# Designing a nanobody against a molybdate transport regulator

The target is the molybdate transport system regulatory protein from Hydrogenoanaerobacterium, possibly a single domain of it.

Target sequence: MVVIANLSYSLRIRLKKGEPFFGPGVMQLLQHVADTGSLQTAAAQIKMSYSKAWKIIKEAEKGLGFPLMTRRVGGVGGGSSELTEQGKDFMQRYSCFEREVYKTADDLFNKHFGDVLR

Starting nanobody, numbered sequentially along the chain: QVQLQESGGGLVQPGGSLRLSCAASGLTVRTRAMGWFRQAPGKEREFVAMIPLYSGPTDYADSVKGRFTISRDNGKNTVYLQMDSLKPEDTAVYYCAASDQPYFGGRNPNGADSWGQGTQVTVSS

Here is the predicted structure of the unmutated complex.
């Protein structure tokens, strides 16, 4: 019996239209925007430059054809950012898709590799 | 350097409750998939609960669904496991785990990048 210690798998699910435009990185960034109300703060929390964060969001919006985020003009201290309703809906759809893929992949991984795990 | 420190374990009677805490340093719980696993004497480490890498639905093992609740406090960089209606079968060492994969690679302990040292939970009459 062959045993392979610590064997696991990973997936990176990216939605594409020719080129990938929406995946785990966009999801993580948008979640942090929702949590903090600030793209700059969100980018810092995941150790990403502000300019890269803007590019990622703009590329995702271009691929989707609708906005994910809006800038709200603020008073003292500047403006804020929030997710659009379309953005929240799309994020939920992506999350459910990813979760179901992982559950299926887990079943298949155990089916095909279960006897070599341990 | 990543450190996960569990606390809150102990001895409790069946039907009782405990709340486990996992304080993290060297990583941010907001940016990781976070989860709890447990290992009973003589058994393999098994999945209990997780919070996926972003705000997807929390996930639970069937044996604890409806009784256990995982949560996190991003401000305290801490993950919790609220355990209600405890049964003798819940007796185990409980481990906090983190992964940079969105779903721990399918509830597999080998998908974890970091582990705590564990906290003992004993449910006995």
């Amino acid at each position: 019996m062959v045993v392979i210690a610590n064997l696991s798998y990973s997936l990176r699910i990216r939605l594409k239209k020719g080129e990938p435009f929406f995946g785990p990185g966009v999801m993580q960034l948008l979640q942090h925007v929702a949590d903090t109300g600030s793209l700059q703060t969100a980018a810092a929390q995941i150790k990403m430059s502000y300019s890269k964060a803007w590019k990622i969001i703009k590329e995702a919006e271009k691929g989707l054809g609708f906005p994910l985020m809006t800038r709200r003009v603020g008073g003292v201290g500047g403006g804020s950012s929030e997710l659009t309703e379309q953005g929240k809906d799309f994020m939920q759809r992506y999350s459910c898709f990813e979760r179901e893929v992982y559950k299926t992949a887990d079943d298949l991984f155990n089916k095909h590799f279960g006897d070599v795990l341990r | 350097q990543v450190q996960l420190q569990e606390s809150g374990g102990g001895l409790v009677q069946p039907g009782g409750s405990l709340r486990l805490s996992c304080a993290a340093s060297g990583l941010t719980v907001r940016t990781r998939a976070m989860g709890w696993f447990r290992q009973a004497p003589g058994k393999e480490r098994e999945f209990v609960a997780m919070i996926p890498l972003y705000s997807g639905p929390t996930d639970y093992a069937d044996s604890v669904k409806g009784r256990f609740t995982i949560s996190r406090d991003n401000g305290k960089n801490t993950v919790y496991l609220q355990m209600d209606s405890l049964k003798p079968e819940d007796t185990a060492v409980y481990y906090c785990a983190a992964s940079d994969q969105p779903y721990f690679g399918g509830r597999n302990p080998n998908g974890a990048d970091s582990w705590g040292q564990g906290t003992q939970v004993t449910v006995s009459s």

Every structure here is computed, and each effect reflects how a prediction rates the interface, with nothing measured.

## Step 1: R30S, Q101R and N108T

What do R30S in CDR1 and Q101R and N108T in CDR3 do for the starting nanobody? Predicted affinity rises, and this variant becomes the reference, the design that further mutations build on.

The nanobody, at first without a reliable placement, now settles on the target. Its Arg101 lies against target Tyr9, Ser10 and Tyr102 and forms a salt bridge with Asp106, which glutamine could not. Binder Ser30 makes a backbone hydrogen bond to target His32, while Thr108 grazes target Asn110. The arginine looks most influential, although the three mutations share the credit.

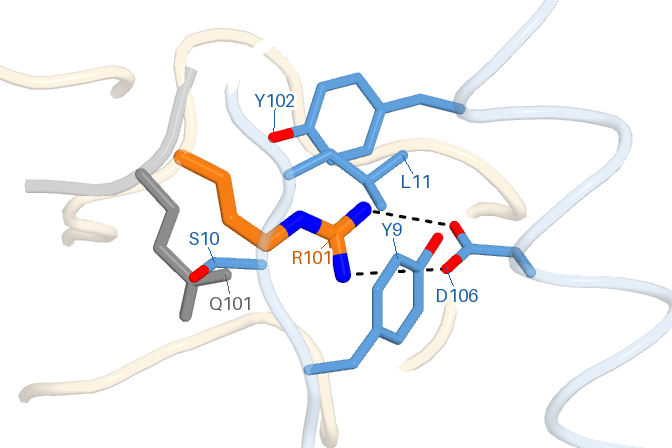
Q101R is shown near target Tyr9, Ser10, Tyr102 and Asp106, with the old side chain gray, the new one orange and target residues blue. Here and below, any dashes link polar atoms that lie close in one sampled model; the discussion ignores those that don't recur across predictions.

## Step 2: L53F and R101G

How does L53F in CDR2 fare alongside R101G? Predicted affinity falls, and the pair is dropped. Binder Leu53 only brushes target Gln28 and Gln31, whereas glycine at 101 removes both packing and a salt bridge. That probably explains why the placement becomes uncertain, though L53F may contribute.

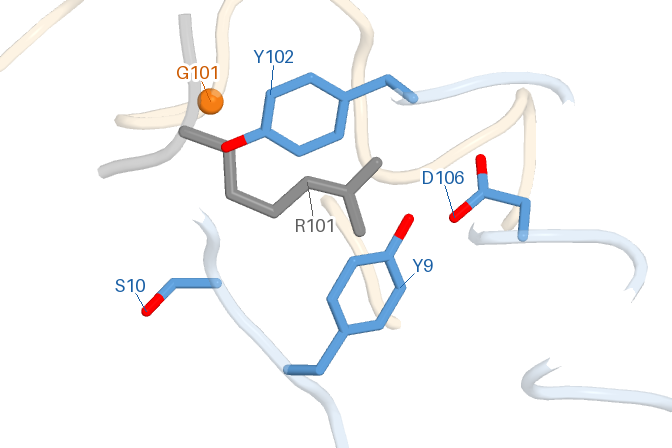
R101G is shown beside target Tyr9, Ser10, Tyr102 and Asp106.

## Step 3: S30H, P57S and P102N

What follows from S30H, P57S and P102N, one in each CDR? The result is a large predicted loss, so the reference stands. Its Pro57 rests on target Arg99, and its Pro102 on target Glu98 and Tyr102. The variant has no dependable binding mode, perhaps because replacing two rigid rings loosens the loops, but the histidine's effect cannot be separated.

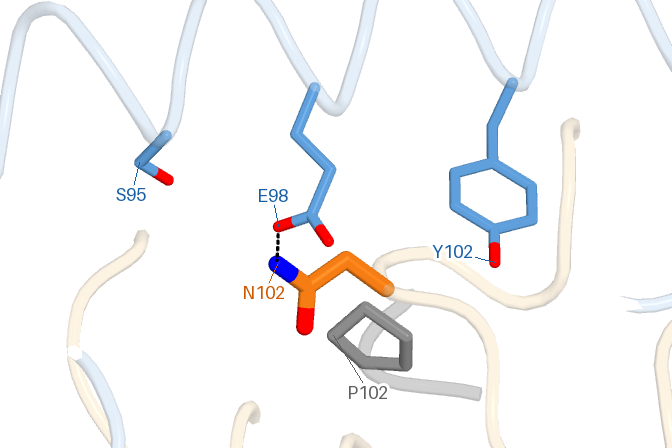
P102N appears with target Ser95, Glu98 and Tyr102.

## Step 4: R101T

What does R101T do alone? The nanobody is predicted to bind more weakly and no longer docks convincingly, so Arg101 stays. Threonine is neutral and short: it cannot form the salt bridge to target Asp106, and probably cannot span target Tyr9 and Tyr102 as arginine does.

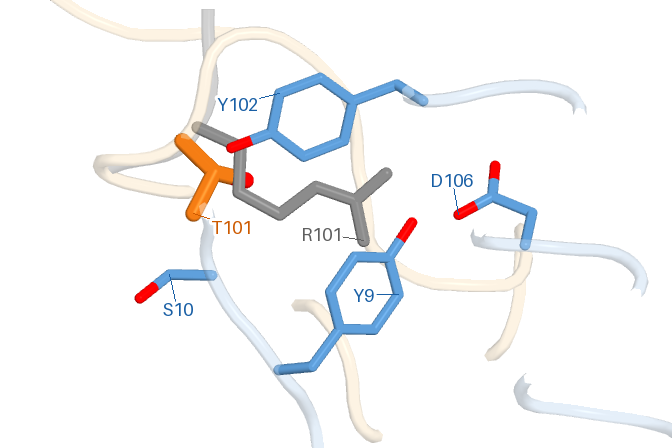
R101T is drawn among target Tyr9, Ser10, Tyr102 and Asp106.

## Step 5: S30R and Y54F

What if S30R restores the original CDR1 residue while Y54F removes a CDR2 hydroxyl? Predicted affinity falls, and neither is kept. In the reference, binder Ser30 bonds to target His32 and binder Tyr54 leans on target Met27 and Gln28. Added bulk or the missing hydroxyl could be responsible, but the variant's placement is too uncertain to tell.

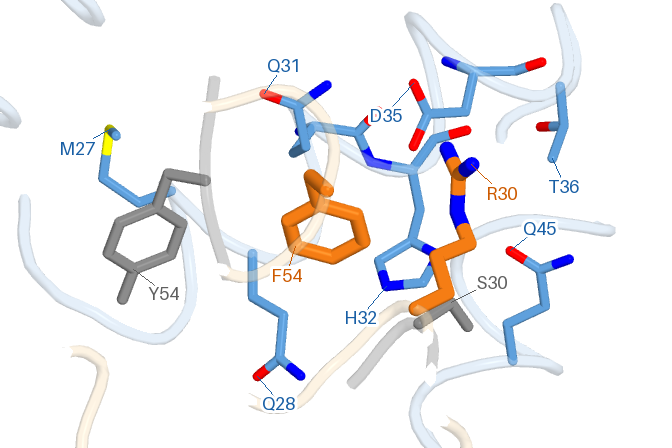
Y54F and S30R are laid onto the earlier design's pose, near target Met27, Gln28, Gln31 and His32.

## Step 6: G56Y and N110G

Does it help to add a ring in CDR2 with G56Y and remove a CDR3 side chain with N110G? Together they bring a predicted loss and are discarded. Binder Gly56 skims target Ser95, and binder Asn110 skims target Leu7, Ser8 and Leu117. Such light contacts do not explain why the variant lacks a clear pose.

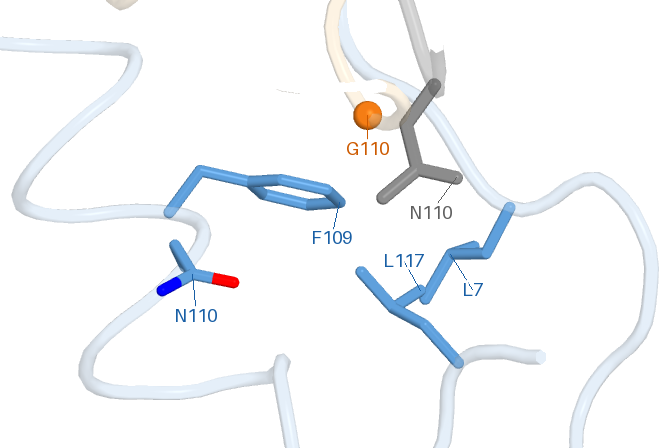
The binder's N110G is shown with target Leu7, Phe109, Asn110 and Leu117.

## Step 7: V29F, L53W and P57I

How do the larger hydrophobic side chains of V29F, L53W and P57I perform? Predicted affinity is about the same, and the reference is retained.

Binder position 29 has no lasting contact either way. Trp53 packs against target Gln28, which leucine only brushes, and Ile57 reaches target Cys96 as well as Arg99. Binder Tyr54 gains packing on target Gln31 and a hydrogen bond to Glu98, but binder Ser55 loses its hydrogen bond to that glutamine. Extra contacts need not add up to a predicted gain.

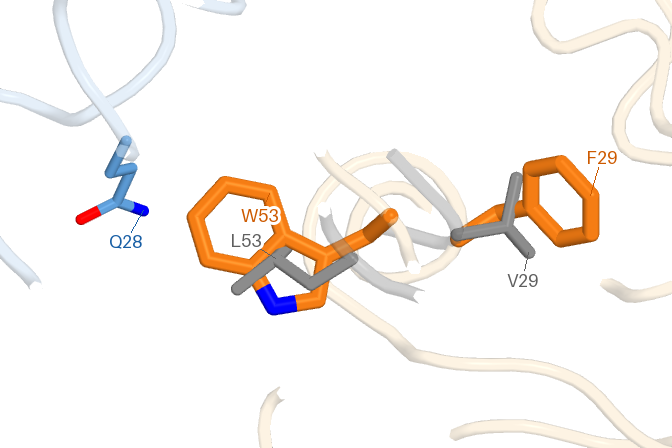
L53W and V29F are shown with target Gln28.

## Step 8: G56D

What about a negative charge in CDR2, through G56D? Predicted affinity falls, the pose becomes doubtful, and glycine remains. Binder Gly56 lightly touches target Ser95, and nearby target Arg99 might seem a partner for aspartate. This spot may instead need glycine's small size or backbone freedom.

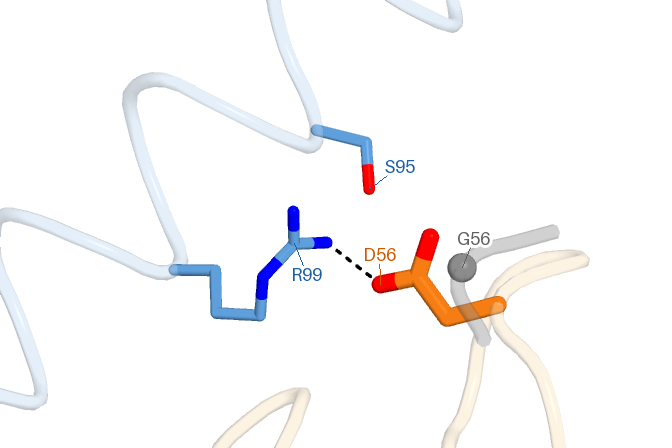
G56D appears beside target Ser95 and Arg99.

## Step 9: R101N and P102K

Can R101N and P102K move the positive charge one place along CDR3? The variant is predicted to bind much more weakly and is set aside. It has no trustworthy pose. Lysine at 102 presumably cannot recreate the arginine's bridge to target Asp106, and it replaces a proline that fits against target Glu98 and Tyr102.

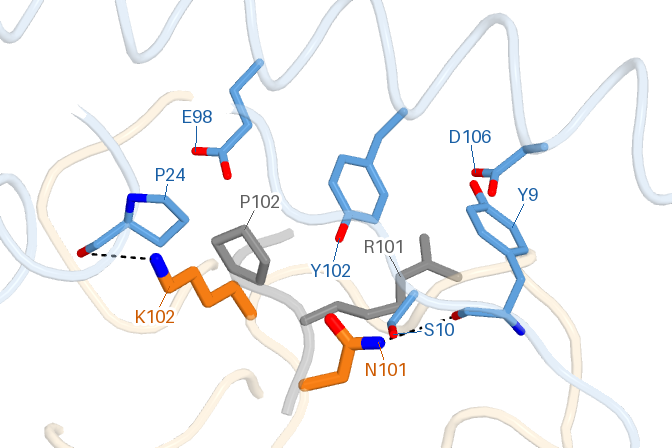
R101N and P102K are drawn with target Tyr9, Glu98, Tyr102 and Asp106.

## Step 10: S30K, T31S and Y103D

Where do S30K and T31S in CDR1 lead when joined by Y103D in CDR3? They lead to a predicted loss and an unresolved placement, leaving the reference unchanged. Binder Ser30 bonds to target His32 and binder Thr31 makes only glancing contacts, while Tyr103 lies along target Arg99 and Lys103. Aspartate complements those charges but lacks a ring to cover their long side chains, one possible cause among the three mutations.

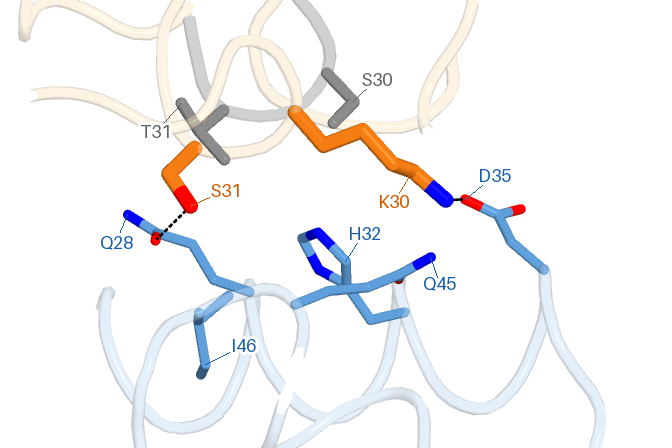
S30K and T31S are shown near target Gln28, His32, Gln45 and Ile46.

## Step 11: V29F and R107N

What happens when V29F returns, now with R107N in CDR3? Predicted affinity rises sharply, and both enter the reference.

Binder Asn107 makes a backbone hydrogen bond to target Asn110, where arginine has no stable contact. Position 29 still has none. The nanobody also shifts: its Pro57 meets target Cys96, its Asp59 forms a salt bridge with target Arg99, and its Asn74 hydrogen-bonds to target Asp35. The smaller residue at 107 may permit this seating, though neither mutation is tested alone.

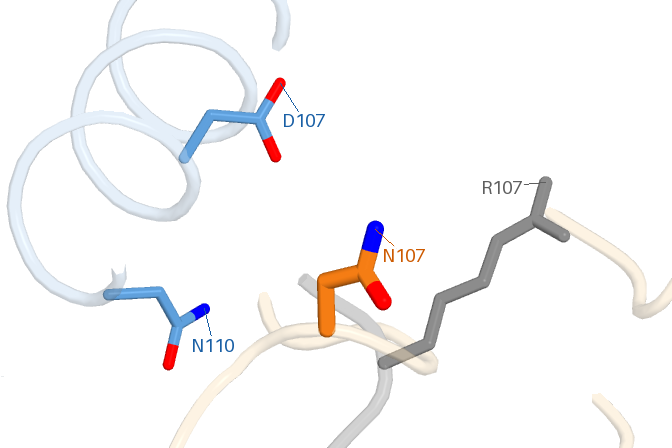
R107N is shown near target Asp107 and Asn110, with the old binder laid onto the new pose.

## Step 12: P57I and T108N

How does this reference respond to P57I and the reversion T108N? Predicted affinity falls, so both are left behind. Locally little changes: Ile57 still contacts target Cys96 and Arg99, and Asn108 keeps the hydrogen bond to target Asp106 while adding target Phe109. The cost seems to lie elsewhere, since binder Asp59, Asn74 and Asn107 all lose their newly gained polar links.

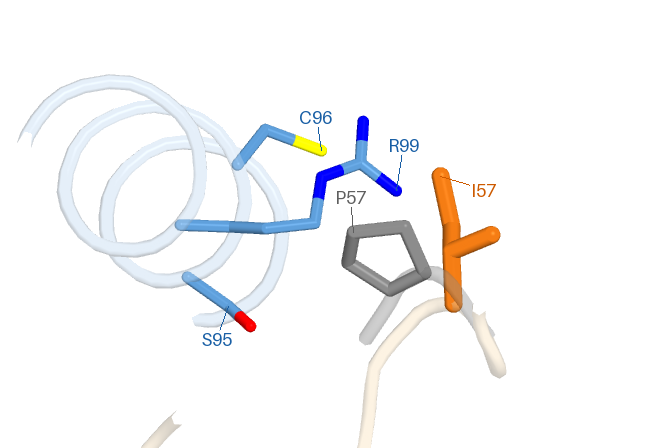
P57I is drawn against target Ser95, Cys96 and Arg99.

## Step 13: S55R, R101L and N107S

What is the effect of S55R in CDR2 with R101L and N107S? There is a large predicted loss, and none is adopted. Binder Ser55 and Asn107 make backbone hydrogen bonds to target Gln31 and Asn110, respectively, but the variant cannot be placed reliably. Leucine offers no charge for target Asp106, which is likely part of the cause.

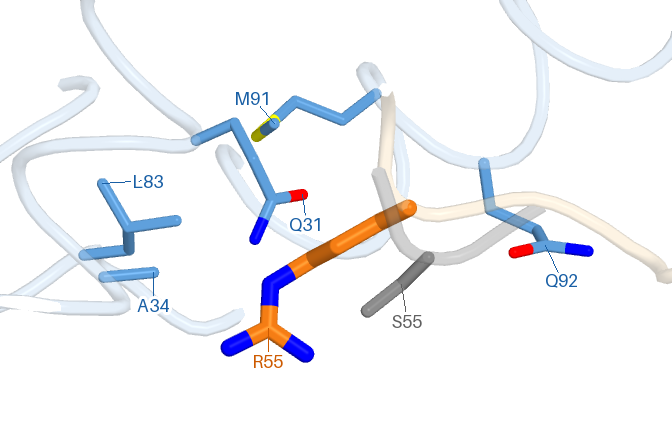
S55R appears among target Gln31, Ala34, Leu83, Met91 and Gln92.

## Step 14: L53Q, G56M and R101Y

Does an aromatic ring from R101Y suit the site, together with L53Q and G56M? Predicted affinity falls steeply, no clear pose emerges, and the reference holds. Tyrosine might pack against target Tyr9 and Tyr102, but it cannot supply the salt bridge. Binder Leu53 and Gly56 touch the target only lightly, although methionine could crowd target Gln92 and Ser95.

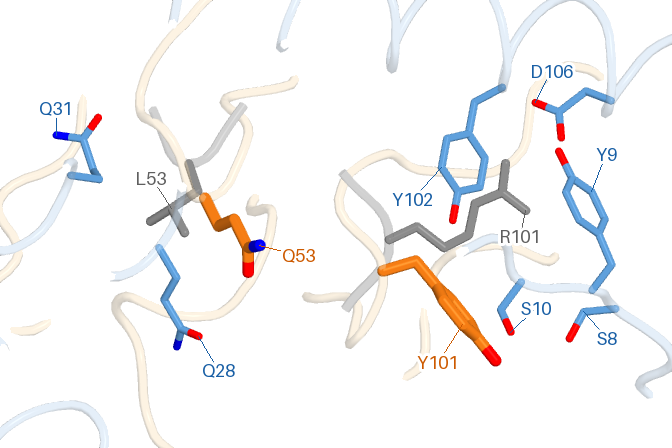
R101Y and L53Q are shown with target Tyr9, Gln28, Gln31, Tyr102 and Asp106.

## Step 15: G106P

What comes of stiffening CDR3 with G106P? The nanobody is predicted to bind more tightly and becomes the reference.

Neither glycine nor proline holds a target contact here, so the effect is probably indirect, through loop shape. Binder Phe29 gains a backbone hydrogen bond to target Gln28 and packing on Ile46, and binder Arg32 forms a salt bridge with target Glu98. In exchange, Arg101 leaves target Tyr9, and binder Pro109 leaves target Asn110 and Leu117.

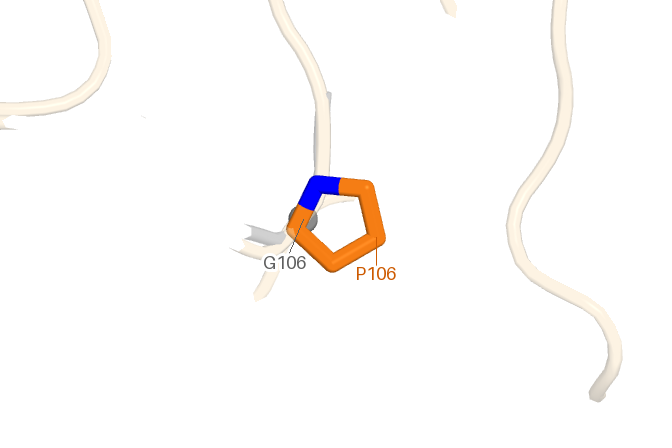
G106P is shown with no target residue close enough to draw.

## Step 16: Y103I

Can a branched hydrophobic side chain replace the ring, as in Y103I? The mutation gives a predicted loss, and tyrosine stays. Binder Tyr103 covers target Arg99, Tyr102 and Lys103, whereas isoleucine reaches only Tyr102, suggesting that breadth matters. Binder Ser55 and Pro57 gain hydrogen bonds, but the recent contacts of Phe29 and Arg32 disappear.

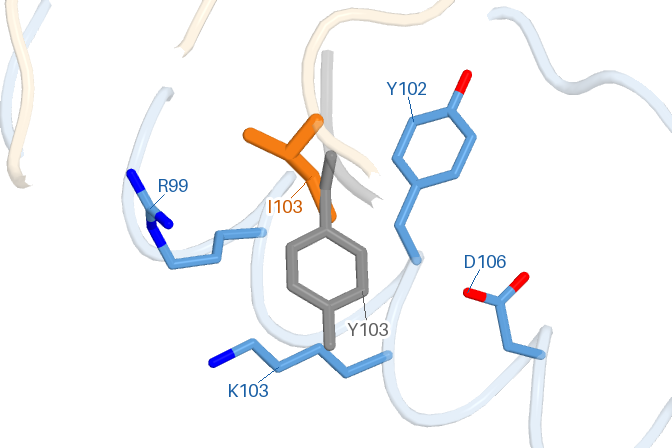
Y103I is drawn with target Arg99, Tyr102, Lys103 and Asp106.

## Step 17: D59I

How does D59I, trading charge for hydrophobicity in CDR2, turn out? Predicted affinity falls, so aspartate is retained. The salt bridge to target Arg99 vanishes, and isoleucine finds no steady partner. The pose shifts, bringing binder Tyr54 onto target Ser95 but breaking the contacts of binder Phe29 and Arg32. The bridge thus appears to help orient the nanobody.

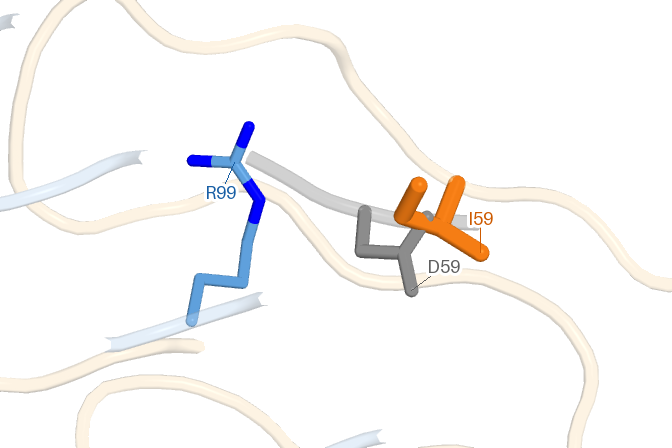
D59I is shown beside target Arg99.

## The resulting design

The best design comes from step 15 and carries V29F, R30S, Q101R, G106P, R107N and N108T. It shows a large predicted gain over the start, with moderate confidence in its modelled interface.

Final sequence: QVQLQESGGGLVQPGGSLRLSCAASGLTFSTRAMGWFRQAPGKEREFVAMIPLYSGPTDYADSVKGRFTISRDNGKNTVYLQMDSLKPEDTAVYYCAASDRPYFGPNTPNGADSWGQGTQVTVSS

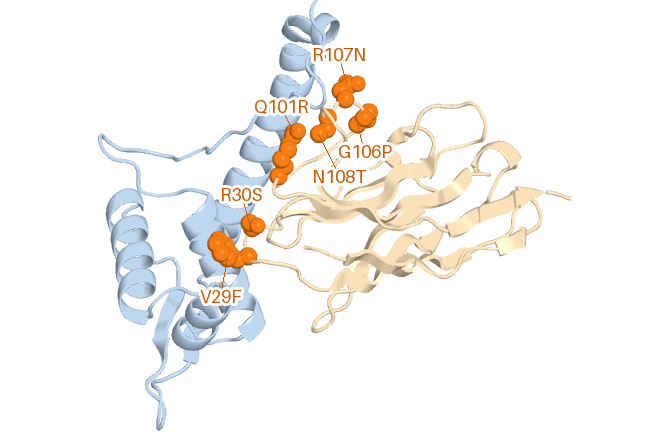
The whole final complex shows the target in pale blue, the binder in pale orange and side chains that differ from the start as orange spheres.

## What this target wants from a binder

The predictions favor a CDR3 fitted along the target helix bearing Glu98, Tyr102 and Asp106. On the binder, that means a long, positive arginine at 101, a compact proline at 102 and a broad aromatic ring at 103. Proline at 106 seems to shape the loop, while the small polar Asn107 and Thr108 supply hydrogen bonds.

In CDR2, they favor an acidic residue at 59 facing target Arg99, with glycine at 56 and packing from binder Tyr54 and Pro57. In CDR1, hydrophobic Phe29 meets target Ile46, and positive Arg32 pairs with target Glu98.

They disfavor replacing binder Arg101, neutralizing Asp59, removing the ring at 103 or enlarging Gly56. Because a mutation can disturb distant contacts, each is best judged across the whole predicted interface.